The target is human UPF0696 protein C11orf68.

Target sequence: EDGFTAEHLAAEAMAADMDPWLVFDARTTPATELDAWLAKYPPSQVTRYGDPGSPNSEPVGWIAVYGQGYSPNSGDVQGLQAAWEALQTSGRPITPGTLRQLAITHHVLSGKWLMHLAPGFKLDHAWAGIARAVVEGQLQVAKVSPRAKEGGRQVICVYTDDFTDRLGVLEADSAIRAAGIKCLLTYKPDVYTYLGIYRANRWHLCPTLYESRFQLGGSARGSRVLDRANNVELT

Starting minibinder: DPEELKDLLRKLLELIVRAAERALRAIKEGNPDEAKWLISEAESIASSLIELLDDEEIKRRAERALELLKEALRAIEAGDPKKAEEILREVIEEVRRLIEELK

Modelled complex:
């Protein structure tokens, strides 16, 4: 009856992945051009489908910045998905450790810090800070969603290359805070995304591995980070 | 709901066409990495579509389109963009016929 809502959302996500992206690629573009690019394409003004009056005339799926060290490697996603299907029919327990091992075995190790902001100055300012951190080498890759026609919050994704490298994930959090970002951050390994595991799932898995909360004056990092899987503060 | 399924199937077929058309443009613009990405996305969509199909003839045709996408990817990897273009045009034509049959 209404069992296709998730499939429609997946189709919209696929469309965004396949539509053109607006990319600043530090590997091929001088850093001195970044501020002009940011001024031309603020995420609160870049529209999903090229609305009249926006800086883009064609659909834009994502706005992205690639750092000097960006090396795309999504790992063995196809093998991961096949192993996941086999595991579900095997009768073996499915736990966070199970997902971690699948990700390691298939080299699907990337993950991302997420922040959700309403369109406007706060979003554009946060994105600019993140983009500069990527170009300066403190972060590797980030993307931000364009403005939807009906509005609503947009998302900034800041990627890390290995969610099992806790230090690297925390260093990315610190770099985000150093860019002046004070909102709640949540961290989701890409393995959960590739397997379609969301907050409401039948295995009671928590796809949010970490939460980061801004903290004035209390931490050298500028944040308090909680490990959601083990309910342990890391900072 | 049969009408919701039909709409979903049509949407997925249209995404395959869109990805293949963009892959053709990427090949013509000398961007083989972008073309490979787009073809891989189309393969994923085709695989998902096939799992939803009941009609055996339509399913067989969708499976043929998936195999053509794999051949196009291999052609790009082999440095034969002209062959990849020919294959992608065939995919687009076949998938458009499927879209019409679902209306």
């Amino acid at each position: 009856e209404d069992g296709f809502t998730a499939e429609h959302l997946a189709a919209e996500a696929m469309a965004a992945d396949m539509d053109p992206w607006l990319v600043f690629d530090a590997r091929t573009t001088p850093a001195t051009e970044l501020d002009a690019w940011l001024a031309k394409y603020p995420p609160s003004q870049v529209t999903r489908y090229g609305d009249p009056g926006s800086p883009n005339s064609e659909p834009v799926g994502w706005i992205a910045v690639y750092g000097q060290g960006y090396s795309p490697n999504s790992g063995d996603v196809q093998g991961l998905q096949a192993a996941w299907e086999a595991l579900q029919t095997s009768g073996r327990p499915i736990t966070p450790g199970t997902l971690r091992q699948l990700a390691i075995t298939h080299h699907v190790l990337s993950g991302k810090w997420l922040m959700h902001l309403a369109p406007g100055f706060k979003l554009d300012h946060a994105w600019a800070g993140i983009a500069r951190a990527v170009v300066e080498g403190q972060l590797q890759v980030a993307k931000v969603s364009p403005r939807a026609k009906e509005g609503g919050r947009q998302v900034i994704c800041v990627y890390t290359d290995d969610f099992t490298d806790r230090l690297g994930v925390l260093e990315a959090d610190s770099a985000i805070r150093a860019a002046g970002i004070k909102c709640l951050l949540t961290y989701k390994p890409d393995v959960y995304t590739y397997l379609g595991i969301y907050r409401a799932n039948r295995w009671h898995l928590c796809p949010t591995l970490y939460e980061s909360r801004f903290q004035l004056g209390g931490s050298a990092r500028g944040s308090r980070v909680l490990d959601r899987a083990n309910n342990v503060e890391l900072t | 709901d049969p009408e919701e399924l039909k709409d979903l199937l049509r949407k997925l077929l249209e995404l395959i066409v869109r990805a293949a058309e963009r892959a053709l443009r990427a090949i013509k613009e000398g961007n083989p990495d972008e073309a490979k990405w787009l073809i891989s996305e189309a393969e994923s969509i085709a695989s998902s579509l096939i799992e939803l199909l009941d009609d055996e003839e339509i399913k067989r045709r969708a499976e043929r389109a998936l195999e053509l996408l794999k051949e196009a990817l291999r052609a790009i990897e082999a440095g034969d963009p002209k062959k990849a273009e020919e294959i992608l045009r065939e995919v687009i034509e076949e998938v458009r016929r499927l879209i019409e049959e679902l209306k």

All structures and binding outcomes here were predicted by computation, and none was measured.

## Candidate 1: S47->Y, S48->I

S47->Y and S48->I on the binder sent predicted binding far above that of the start, which had no reliably modelled pose. From helix 2, Y47 lay against target Q81, W84, E85 and L195, hydrogen bonding to E85 and the Q81 backbone. I48 nestled against target E7, M14, G196 and Y198. The larger side chains probably supplied an anchoring surface that serines could not, though neither was tested alone. This became the template, the design on which further swaps were made.

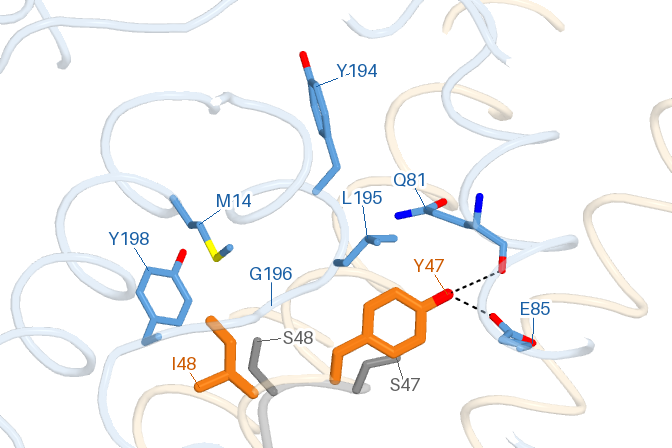
S47->Y and S48->I near target M14, Q81, E85 and Y198, with the old binder laid onto the new pose, old side chains gray, new ones orange and target residues blue. These views use one predicted model apiece and draw its polar contacts as dashes; only those that persist from model to model count as bonds in the text.

## Candidate 2: K36->S

Bearing K36->S, the binder was predicted to bind with about the same strength. The helix 2 lysine had only grazed target Q78, while the serine hydrogen bonded to it through its own backbone. The long side chain apparently contributed little, and the template stayed.

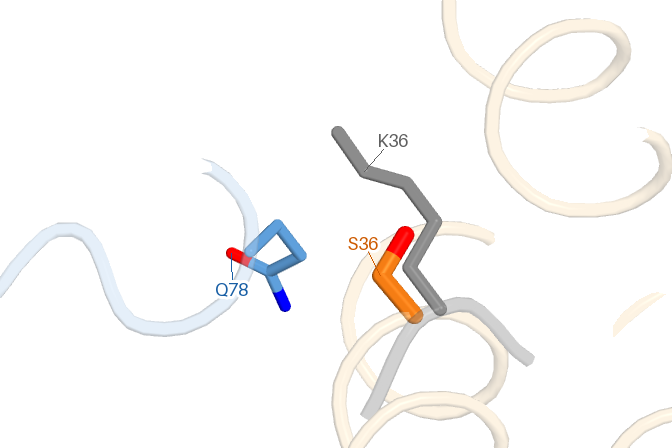
K36->S beside target Q78.

## Candidate 3: E43->R

Once E43->R was in the sequence, expected affinity was essentially unchanged. On helix 2, E43 had sat near the likewise negative target E85, whereas arginine formed a salt bridge with it and leaned on target Q81. Binder S40 lost a hydrogen bond to Q81, which may have offset the better charge match. The swap was not kept.

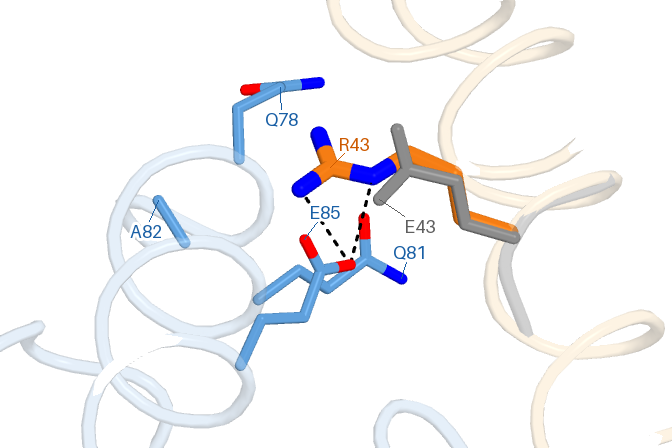
E43->R near target Q81 and E85.

## Candidate 4: L5->V, S40->I

For the variant with L5->V and S40->I, computed affinity roughly matched the template's. On helix 1, valine kept leucine's contact with target F4, although binder E4 and L8 lost theirs. On helix 2, I40 exchanged serine's side-chain hydrogen bonds to target Q78 and Q81 for nonpolar contact with V77, retaining a backbone bond to Q81. The trade seemed even, and neither swap was adopted.

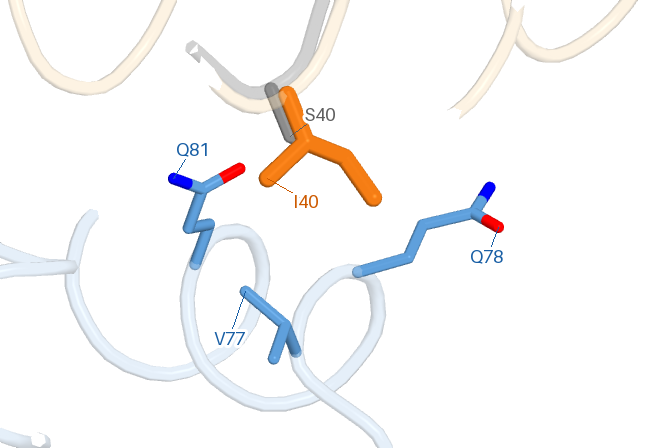
S40->I among target V77, Q78 and Q81.

## Candidate 5: E41->K, E43->R

Upon E41->K and E43->R, the complex was predicted to form more readily. Binder E41, on helix 2, had been close to another acid, target D17. Lysine turned that into a salt bridge and laid its chain along target M14 and M18, while R43 again paired with target E85. Since E43->R alone had changed little, K41 likely made the difference, perhaps with help from R43. Both entered the template.

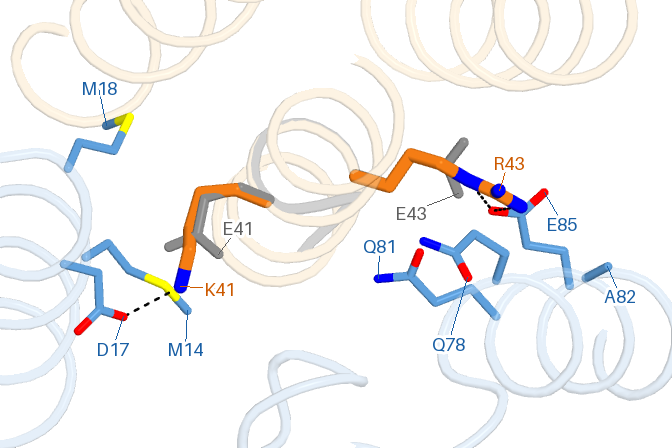
E41->K and E43->R with target M14, D17, M18, Q81 and E85.

## Candidate 6: R18->Y, E51->M

Versus the template, R18->Y with E51->M was modelled to bind about equally well. On helix 1, Y18 stayed against target M18 but replaced arginine's salt bridge to D19 with a hydrogen bond. On helix 2, M51 gave up the salt bridge to target R202 and spread across N201, R202 and W203. The new contacts may have compensated for the lost charge pairs. The template was retained.

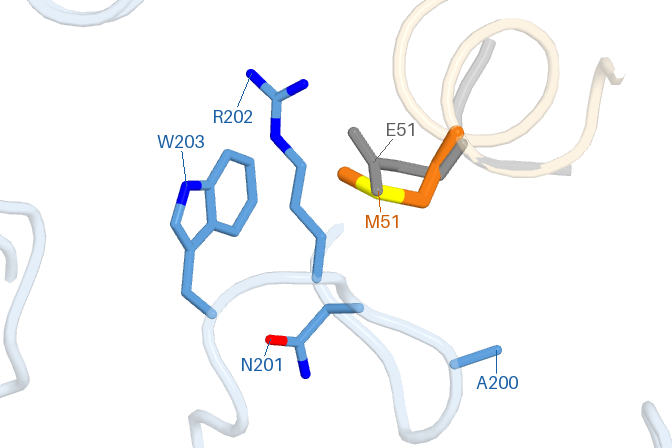
E51->M beside target N201, R202 and W203.

## Candidate 7: L8->Y, K36->N

L8->Y and K36->N on the binder brought predicted binding down. L8, on helix 1, had touched target F4, E7 and H8. Tyrosine reached A11 and hydrogen bonded to the E7 backbone, but left F4. N36, like the lysine, only skimmed target Q78, and nearby binder S40 lost hydrogen bonds to Q78 and Q81. Either site could have been responsible, and both swaps were dropped.

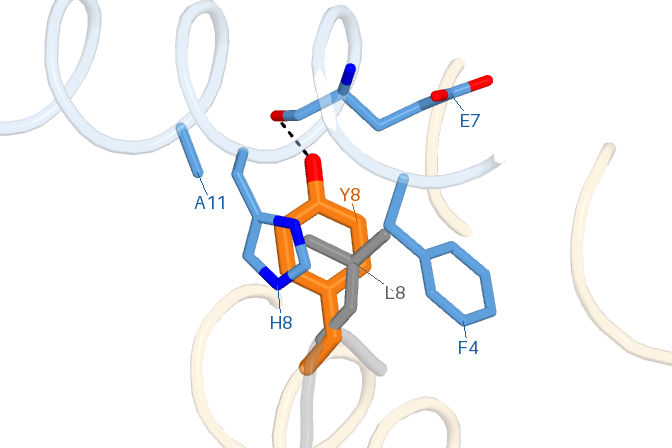
L8->Y among target F4, E7, H8 and A11.

## Candidate 8: S40->I, S44->I, L73->K

Carrying S40->I, S44->I and L73->K, the binder had much the same predicted strength as the template. The helix 2 serines had hydrogen bonded to target Q78, Q81 and the Y194 backbone. Now I40 rested against target V77 and Q78, and I44 against M14 and Y194. On helix 3, K73 kept leucine's contact with target Q78. Binder W37 lost touch with target D17 and M18, so gains and losses may have cancelled. The template stood.

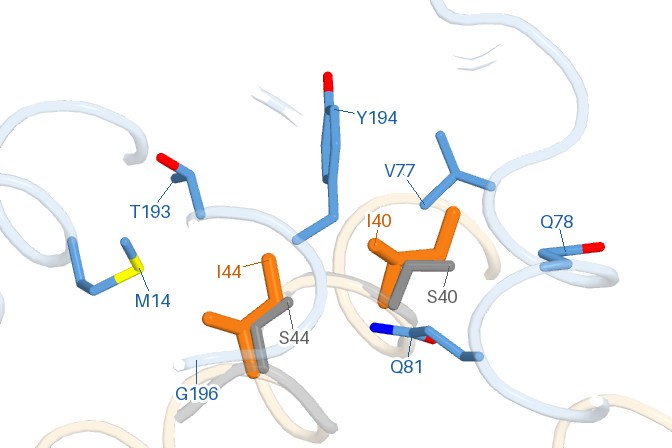
S40->I and S44->I near target M14, V77, Q78 and Y194.

## Candidate 9: S40->I, S44->I, A62->V, L66->Q

With S40->I, S44->I, A62->V and L66->Q in place, expected affinity was higher. I44 again traded hydrogen bonds for target M14 and Y194, natural partners for a nonpolar side chain, while I40 only brushed V77 and Q81. On helix 3, position 62 had no lasting target contact before or after, and Q66 touched target E85 less than leucine had.

Unlike candidate 8, this design kept L73 and the W37 contacts, which may have let the isoleucines pay off, though no single swap was isolated. All four joined the template.

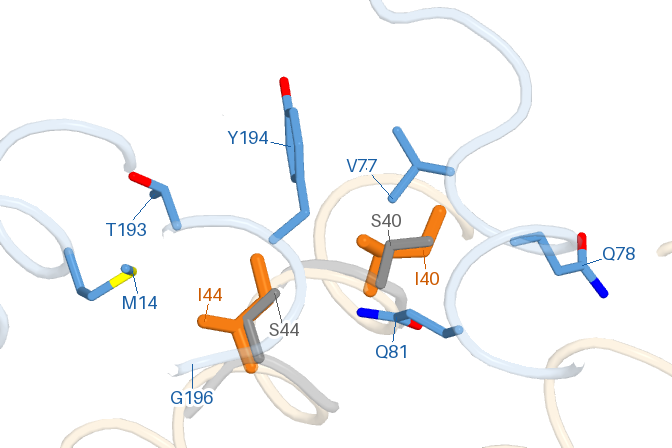
S40->I and S44->I with target M14, V77, Q81 and Y194.

## Candidate 10: K11->H, R22->Y, R43->Y

For the variant with K11->H, R22->Y and R43->Y, computed affinity decreased. Each swap removed a salt bridge: K11 and R22 on helix 1 had paired with target E12 and D19, and R43 with E85. H11 scarcely reached the target, Y22 still touched target M18, and Y43 hydrogen bonded to E85. Largely neutral rings seemed a poor collective substitute for positive charges facing these acids. None was kept.

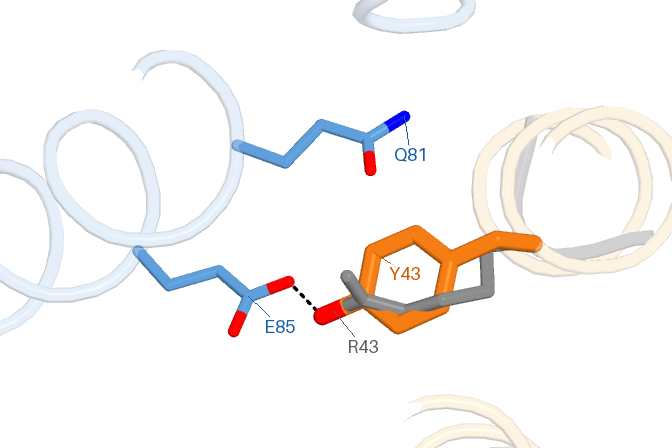
R43->Y beside target Q81 and E85.

## Candidate 11: Q66->L, A78->E, L102->E

Against the template, Q66->L, A78->E and L102->E together were predicted to bind about as well. Position 66 grazed target E85 with either side chain. Positions 78 on helix 3 and 102 on helix 4 made no persistent target contact before or after, which probably explained the tolerance. The template was unchanged.

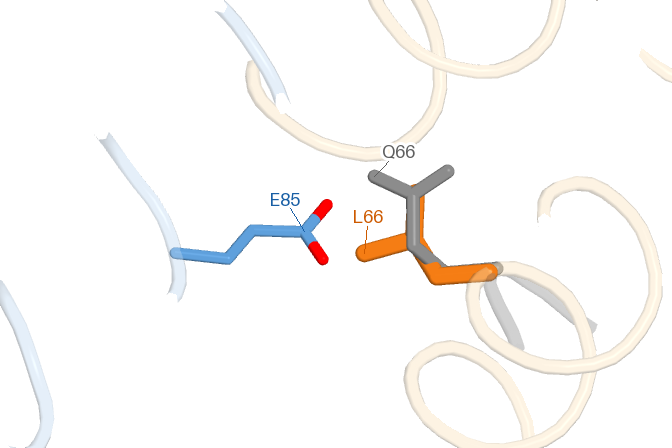
Q66->L near target E85.

## Candidate 12: L38->Y, K41->W, E51->V

L38->Y, K41->W and E51->V on the binder's helix 2 lowered predicted binding slightly. Y38 touched target M18 as leucine had. W41 still covered target M14 and D17, but without the salt bridge. V51 lost glutamate's salt bridge and hydrogen bond to target R202 and hardly reached that loop. The missing charge pairs were a plausible cause, perhaps softened by new contacts from binder W37 to target S74 and V77. The swaps were discarded.

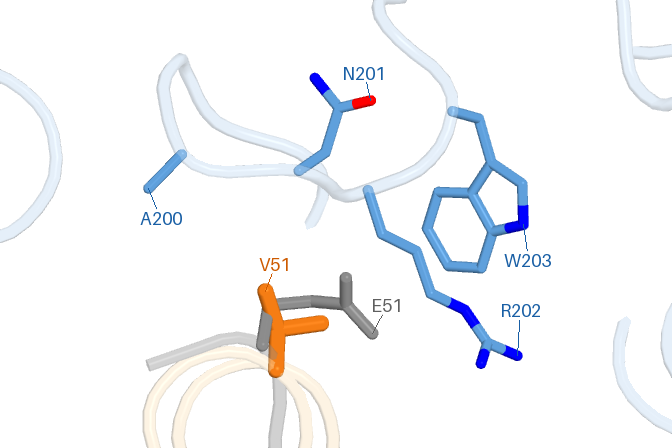
E51->V by target A200, N201, R202 and W203.

## Candidate 13: L5->V, V62->A, Q66->L

Bearing L5->V, V62->A and Q66->L, the binder showed little change in modelled binding strength. V5 still met target F4, A62 stayed off the interface, and L66 only brushed target E85. Because positions 62 and 66 reverted at no evident cost, the gain in candidate 9 probably came from the isoleucines. The template remained.

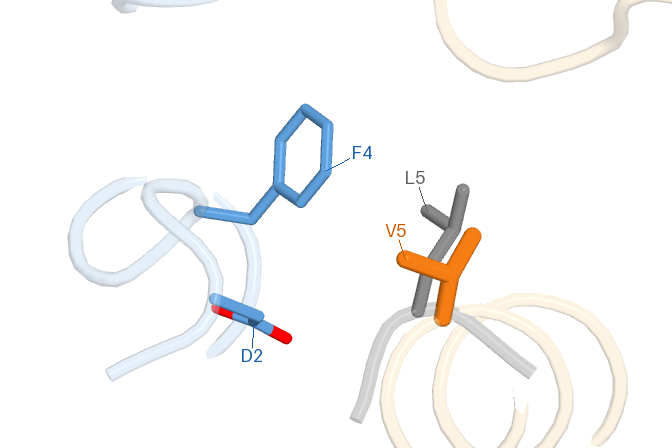
L5->V near target D2 and F4.

## Candidate 14: L52->M, V62->A, Q66->M

Once L52->M, V62->A and Q66->M were in, expected affinity was lower. M52, on helix 2, touched target F4 and E7 just as leucine had, and positions 62 and 66 remained peripheral, so the local contacts did not explain the drop. Elsewhere, binder E4 lost its hydrogen bond to target H8, and binder A19 and W37 lost contact with target M18 and D17, respectively, possibly reflecting a small shift in fit. These swaps were not carried forward.

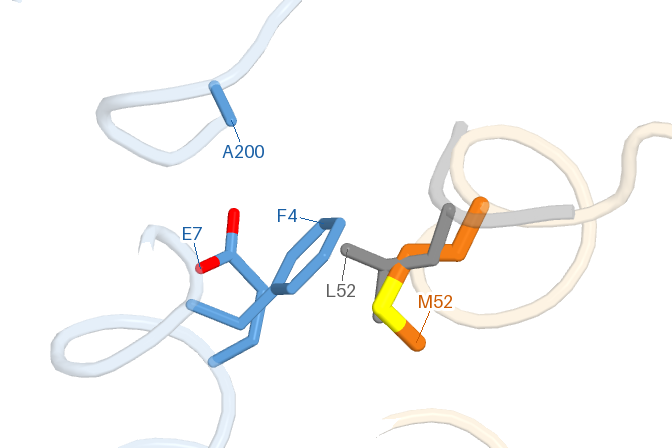
L52->M near target F4, E7 and A200.

## The final design and what the target wants

The best design was candidate 9, predicted to bind far better than the start. It carried S40->I, E41->K, E43->R, S44->I, S47->Y, S48->I, A62->V and L66->Q.

Final sequence: DPEELKDLLRKLLELIVRAAERALRAIKEGNPDEAKWLIIKARIIAYILIELLDDEEIKRRVERAQELLKEALRAIEAGDPKKAEEILREVIEEVRRLIEELK

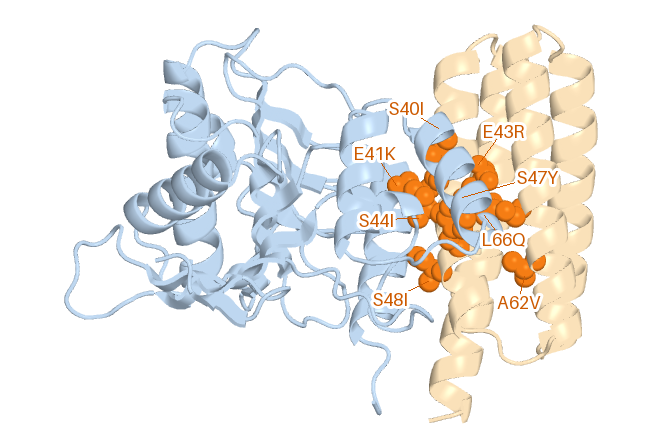
The whole final complex, with the target pale blue, the binder pale orange and side chains that differ from the start as orange spheres.

The predictions favored a bulky, mostly nonpolar center on binder helix 2: tyrosine at 47 against target Q81, W84, E85 and L195, isoleucine at 48 against G196 and Y198, and isoleucine at 44 against M14 and Y194. I40 came with I44 but made little contact. Binder leucines 8 and 52 covered target F4 and E7.

Around that center, the predictions favored complementary charges: binder K11, R22, K41 and R43 facing target E12, D19, D17 and E85, respectively. Binder E51 paired with target R202, although methionine also appeared acceptable there. Binder positions 62, 78 and 102 seemed to matter little.

They argued against an acid at binder position 41 and against replacing several salt bridges at once with neutral side chains. Tyrosine at 8 and methionine at 52 also deserved caution, though each was tested only alongside other swaps.